Side-chain changes in a minibinder against an Anaerococcus helix-turn-helix protein

The binder covers a patch of helices and loops on its target, a DNA-binding helix-turn-helix protein from Anaerococcus. Leucine, isoleucine and phenylalanine side chains lie there among polar and charged ones. Each effect reflects how a computer model judges a predicted interface, so neither structures nor outcomes are measured.

Target sequence: MIVIADNNIRVLRAMKNVSQKELAKAVGVSQQTISTAENTSRMSLTTAKKIADYFDVKIDDIFLNKNTILNVNN

Starting binder, 74 residues: MTPRERAIARLKAAILRYVIAIFELAVDNGLSDDMAQHFFAKAVDTRTPRELRHWLREARAYYERLKVEVARRN

Predicted complex (target, then binder):
Amino acid sequence: MIVIADNNIRVLRAMKNVSQKELAKAVGVSQQTISTAENTSRMSLTTAKKIADYFDVKIDDIFLNKNTILNVNN
Amino acid sequence: MTPRERAIARLKAAILRYVIAIFELAVDNGLSDDMAQHFFAKAVDTRTPRELRHWLREARAYYERLKVEVARRN
Repeated sequence: MIVIADNNIRVLRAMKNVSQKELAKAVGVSQQTISTAENTSRMSLTTAKKIADYFDVKIDDIFLNKNTILNVNN
Repeated sequence: MTPRERAIARLKAAILRYVIAIFELAVDNGLSDDMAQHFFAKAVDTRTPRELRHWLREARAYYERLKVEVARRN
């Protein structure tokens, strides 16, 4: 689906071959926190920033998919 | 994708852009990011275009006030 509730965490993990557990350890949160973030987009902005920093991307890249109909950030 | 789904995606993306701007401005100036998290949660949880338009207006208004506050501190 193409709503803001979608996010790219699963894609980013796959690109780096990183499990939810490994990501959680790297950013200092529980694995459940990563699972909830990945599956629902519910996360603190602090957690979102840490994930973005880990993958060397911007927070925008986690949430705004270039394949959305509105890929101009309107 | 339905027109409703497209409208929802567009509105959520707009709110997210304000969320990120509010977050960065607050952090860069040593101010609380609680409101950025608040608007982020609303963008994730809200499912109707009408309510999303309300939250977009609120996020925009808050950002404008935050910019004024930061300018006064400088």

Each design makes one change to the template, meaning the best binder so far, which at first is the starting sequence.

1. Problem: Ala13, in the binder's first helix, grazes target Ile4 and Leu64. How does Ala13Phe fare? Solution: It ranks worse than the template. The complex cannot be predicted with confidence, so new contacts are unknown; the rigid ring may be hard to accommodate.

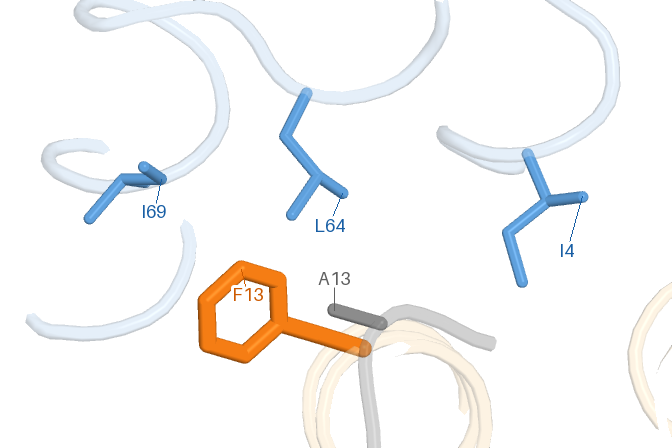
Ala13Phe near target Ile4, Leu64 and Ile69, with the old side chain gray, the new one orange and target residues blue. Dashes in these pictures mark polar contacts in a single prediction; the discussion ignores those that don't recur across predictions.

2. Problem: Ala36, in the binder's second helix, lightly touches target Leu45. What does Ala36Leu do? Solution: This design ranks worse. No reliable arrangement of the two chains emerges, and the position may simply suit a small side chain.

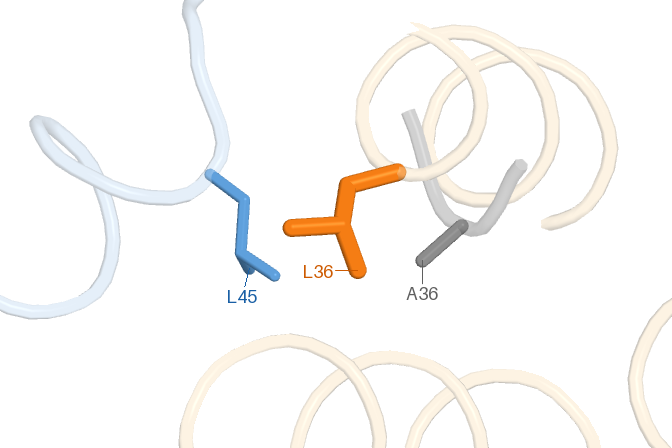
Ala36Leu beside target Leu45.

3. Problem: Binder Phe40, in the second helix, lies against target Met43, Leu45 and Phe63. What follows from Phe40Leu? Solution: The ranking is worse. The binder's placement becomes uncertain, plausibly because leucine, though hydrophobic, cannot cover as much of this nonpolar patch as the ring does.

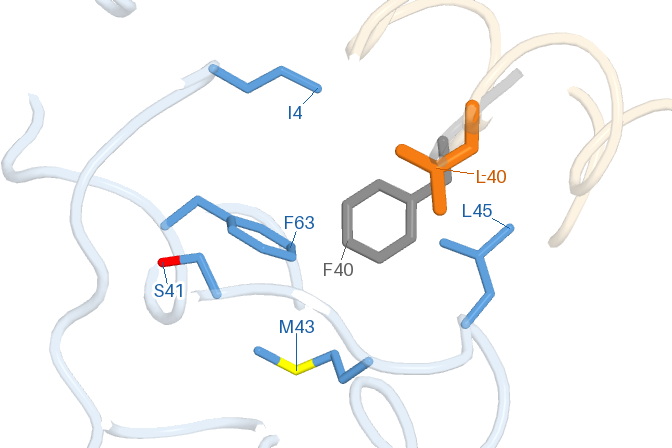
Phe40Leu with target Met43, Leu45 and Phe63.

4. Problem: Arg17, in the binder's first helix, has no consistent target contact. Where does Arg17Thr rank? Solution: It ranks worse, with no dependable model of the complex. The template's contacts do not explain this, although threonine generally favors helices less than arginine does.

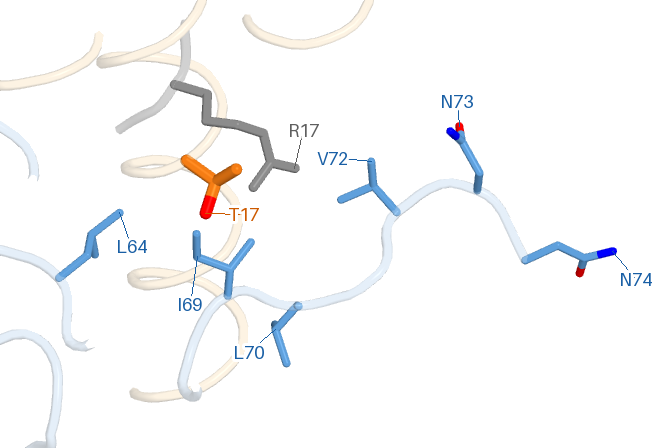
Arg17Thr with target residues including Leu64, Ile69 and Leu70.

5. Problem: Ala13Arg puts a long, charged side chain where the binder's alanine brushes target Ile4 and Leu64. What happens? Solution: The design ranks about the same, and the template stays. The binder shifts, setting its Arg13 against target Leu64 and its Val44 against target Arg42. Flexibility may let arginine fit where phenylalanine does not.

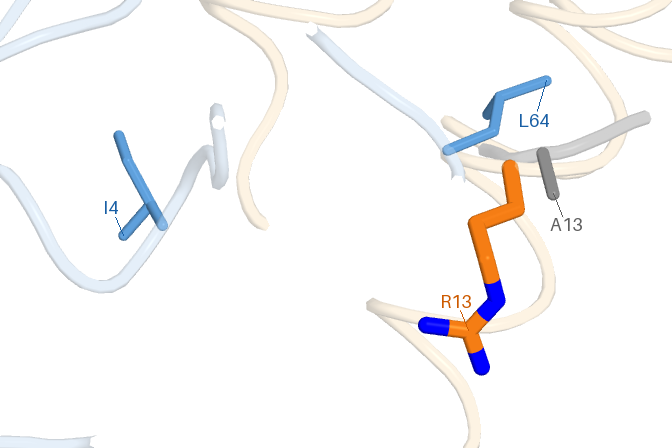
Ala13Arg near target Ile4 and Leu64.

6. Problem: Binder Ile20, in the first helix, rests on target Ile59 and Asp60. How does Ile20Trp compare? Solution: Tryptophan ranks worse. The prediction settles on no clear placement, perhaps because the double ring is too bulky for a spot where the chains already meet.

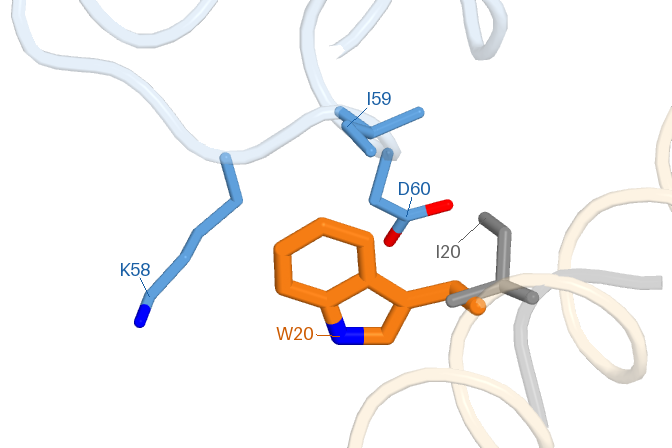
Ile20Trp beside target Lys58, Ile59 and Asp60.

7. Problem: Ala14, in the binder's first helix, makes no regular contact with the target. What is the effect of Ala14Leu? Solution: The ranking is essentially unchanged, and alanine is kept. Leucine finds no lasting partner either, so its extra nonpolar surface apparently goes unused.

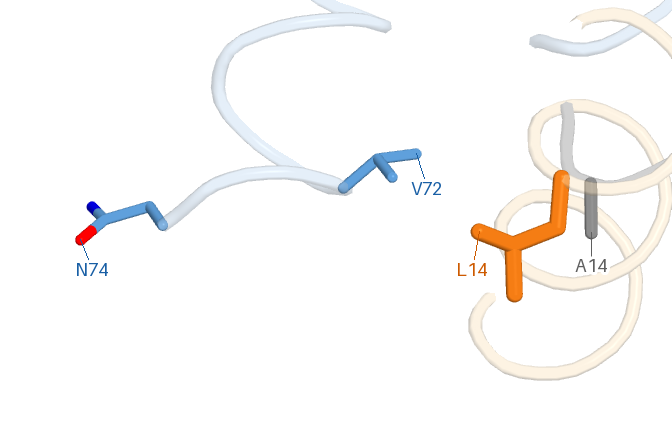
Ala14Leu with target Val72 and Asn74.

8. Problem: Binder Ala9, in the first helix, just reaches target Ile2. How does Ala9Leu do? Solution: It ranks worse. The modelled complex is unreliable, and alanine's faint contact offers no clear explanation.

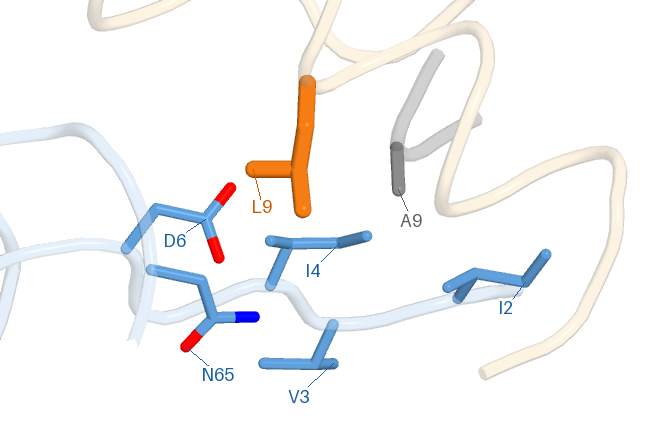
Ala9Leu with target residues including Ile2, Ile4 and Asn65.

9. Problem: Ala43, in the binder's second helix, skims target Ile4. What comes of Ala43Lys? Solution: The design ranks about level with the template and is not carried forward. Lysine holds no steady contact, while a shift brings binder Val44 against target Arg42. The light touch on Ile4 seems dispensable.

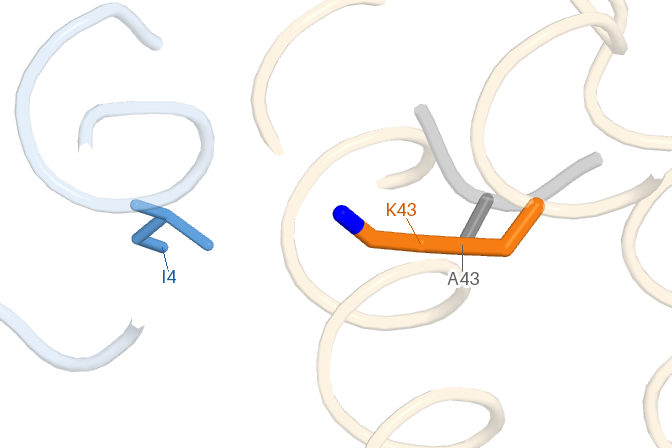
Ala43Lys near target Ile4.

10. Problem: Binder Glu24, in the first helix, has no stable partner on the target. What does reversing its charge with Glu24Arg do? Solution: The reversal ranks worse and leaves the binder's position in doubt. Contacts give no reason; the glutamate might help balance the binder's many arginines.

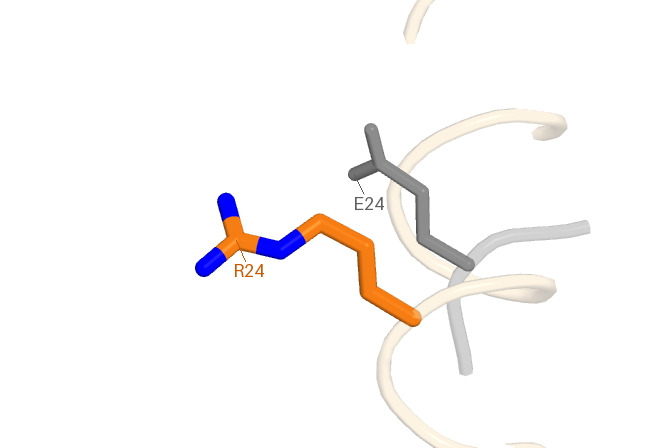
Glu24Arg, with no target residue close enough to be drawn.

11. Problem: Phe23, in the binder's first helix, leans on target Leu45. How does Phe23Ile rank? Solution: Worse than the template, with no trustworthy picture of the interface. The shorter, branched isoleucine probably cannot replace the reach and flat face of the ring.

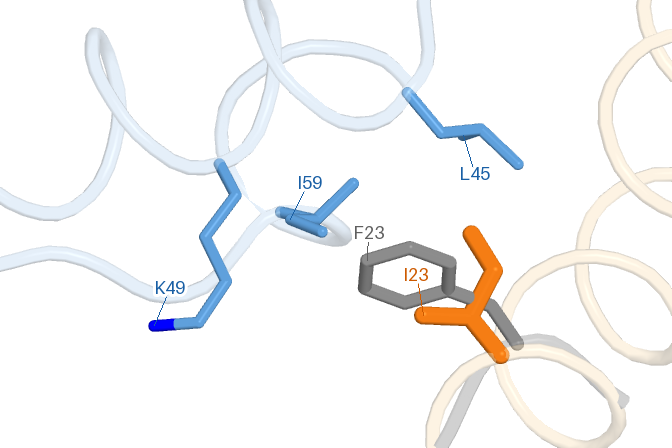
Phe23Ile laid onto the template's pose, with target Leu45, Lys49 and Ile59.

12. Problem: Ala9Asp places an acid where the binder's alanine grazes target Ile2. What results? Solution: The ranking hardly moves, so the template stands. In a shifted arrangement, Asp9 meets target Leu64 and hydrogen bonds to the backbone of target Asn65. Binder Val44 reaches target Phe63, and binder Arg47 forms a salt bridge with target Asp6. The hydrogen bond, which a leucine side chain cannot make, may explain why aspartate is better tolerated.

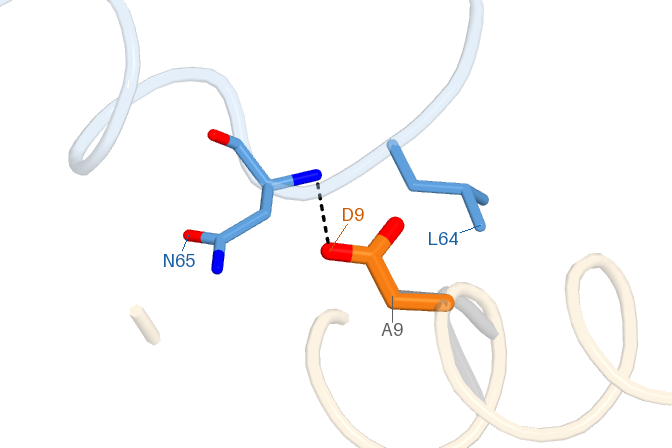
Ala9Asp with target Leu64 and Asn65, the old binder laid onto the new pose.

13. Problem: Binder Gln37, in the second helix, sits against target Ser44 and hydrogen bonds to the backbone of target Leu45. How does Gln37Trp fare? Solution: It ranks worse. No convincing complex is predicted; tryptophan likely gives up the hydrogen bond and crowds a polar site.

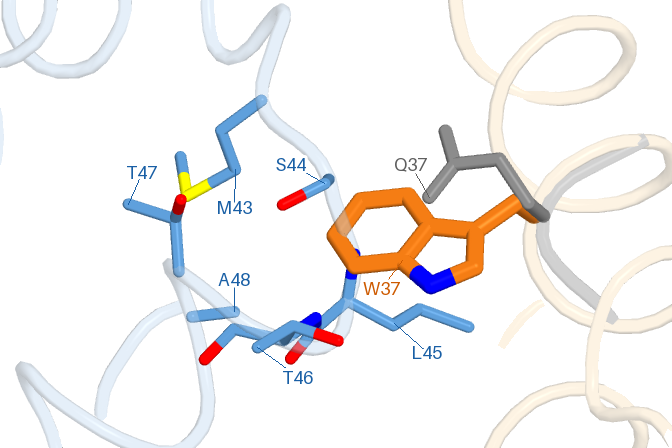
Gln37Trp laid onto the template's pose, with target Met43 through Ala48.

14. Problem: Val19, in the binder's first helix, presses on target Leu45. What does Val19Ala do? Solution: The design ranks far better and becomes the template. Alanine only brushes Leu45, the binder shifts, and its Phe23 gains contact with target Thr46. Removing two methyl groups may let the binder settle more comfortably around Leu45, and alanine also favors a helix more than valine does.

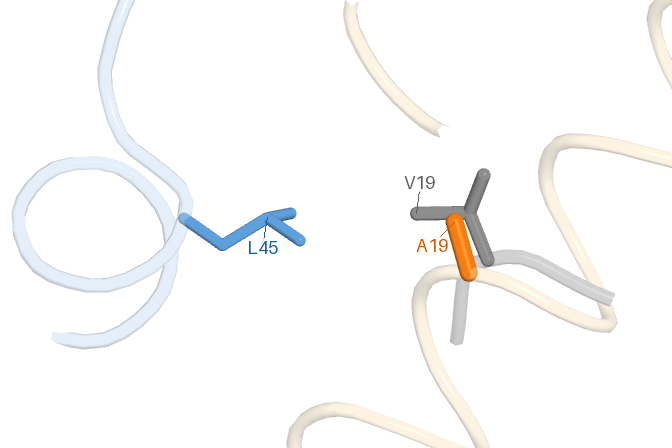
Val19Ala beside target Leu45.

15. Problem: In the template carrying Val19Ala, binder Gln37 contacts target Ser44 and Leu45 and hydrogen bonds to the Leu45 backbone. How does Gln37Asp compare? Solution: Aspartate ranks better and is carried forward. It keeps the Ser44 contact and the hydrogen bond, though it no longer lies snugly against Leu45. A compact carboxylate is a good partner for backbone NH groups at the start of a helix, which may be why it outranks glutamine where tryptophan does not.

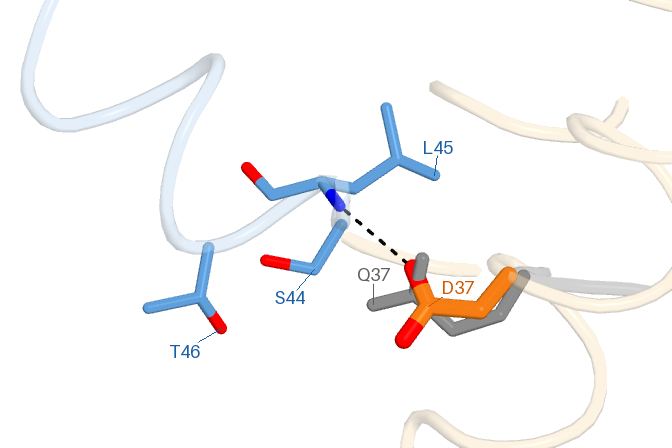
Gln37Asp with target Ser44, Leu45 and Thr46.

16. Problem: In the Val19Ala/Gln37Asp template, Leu16 of the binder's first helix lies against target Phe63 and Leu64. What follows from Leu16Thr? Solution: This change ranks better and joins the template. Threonine stays against Leu64 but not Phe63, and binder Phe40 loses its contact with target Met43. These losses do not explain the gain, though a smaller side chain may ease crowding.

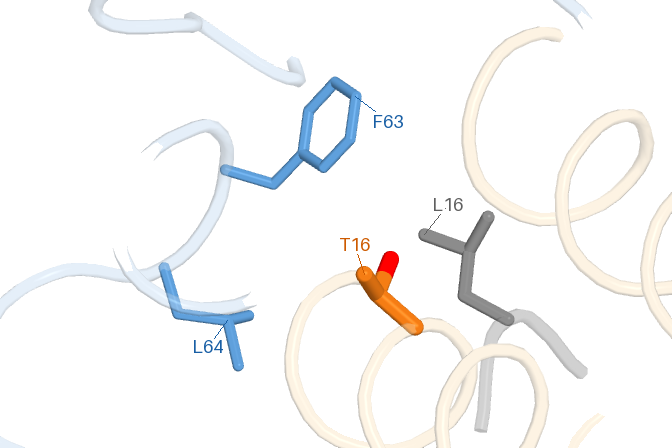
Leu16Thr beside target Phe63 and Leu64.

17. Problem: In the Leu16Thr/Val19Ala/Gln37Asp template, binder Ala36 still only grazes target Leu45. How does Ala36Leu do in this setting? Solution: Again it ranks worse, and alanine stays. Leucine touches Leu45 just as lightly, so its bulk appears to add nothing useful, but the contacts do not reveal the source of the penalty.

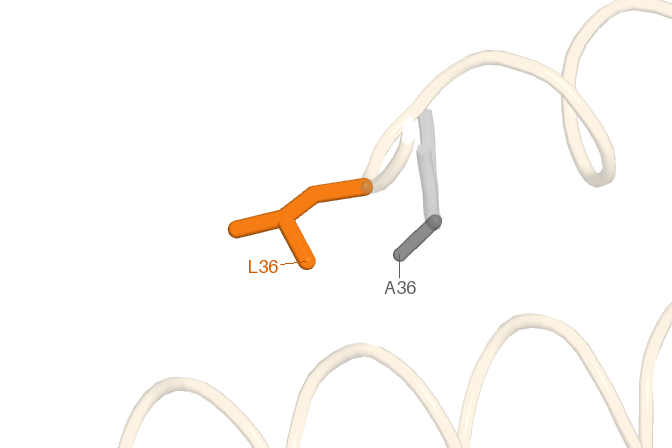
Ala36Leu, the old binder laid onto the new pose, with no target residue close enough to be drawn.

18. Problem: Binder Ala19 makes only slight contact with target Leu45. What is the effect of Ala19Met? Solution: The design ranks far worse, and the template is kept. Methionine lies against target Leu45 and Phe63, and binder Val44 meets target Arg42. Since alanine outranks both valine and methionine, bulk here probably hinders the seating of the rest of the interface, even as it adds contacts.

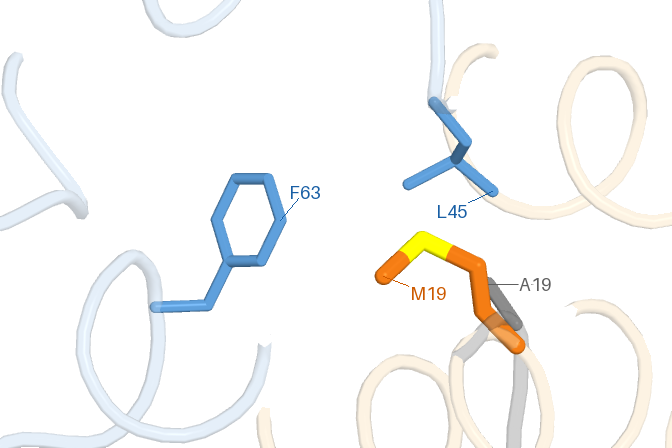
Ala19Met with target Leu45 and Phe63.

The best design overall is Leu16Thr/Val19Ala/Gln37Asp. It ranks far better than the start, and its interface is predicted with confidence.

Final sequence: MTPRERAIARLKAAITRYAIAIFELAVDNGLSDDMADHFFAKAVDTRTPRELRHWLREARAYYERLKVEVARRN

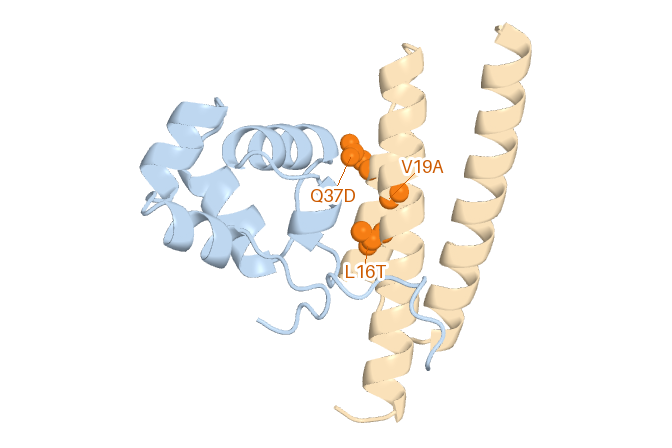
The whole final complex, with the target pale blue, the binder pale orange and the side chains of Leu16Thr/Val19Ala/Gln37Asp as orange spheres.

Against this target, the predictions favor a hydrophobic center built from binder Ile20, Phe23 and Phe40. Ile20 meets target Ile59 and Asp60, Phe23 spans target Leu45, Thr46, Lys49 and Ile59, and Phe40 covers target Leu45 and Phe63. Both rings outrank the aliphatic replacements tried. Beside this center the binder does best with smaller side chains: alanine at 19 above all, alanine at 36, and threonine at 16, which joins binder Arg17 against target Leu64.

Among polar positions, the predictions favor aspartate at binder position 37, hydrogen bonded to the backbone of target Leu45. The final model also has a hydrogen bond from binder Asp33 to target Thr46, a salt bridge from binder Asp45 to target Arg42, and binder Val44 against target Ser41, though no design tests these positions.

The predictions disfavor added bulk at binder positions 19 and 36, tryptophan at 20 or 37, phenylalanine at 13, leucine at 9 and threonine at 17. Binder Glu24 ends up near the like charge of target Asp60, yet arginine there ranks worse on the starting template, so reversing that charge is no assured remedy. Overall, they favor a binder that keeps its aromatic contacts and backbone hydrogen bond while leaving room for target Leu45.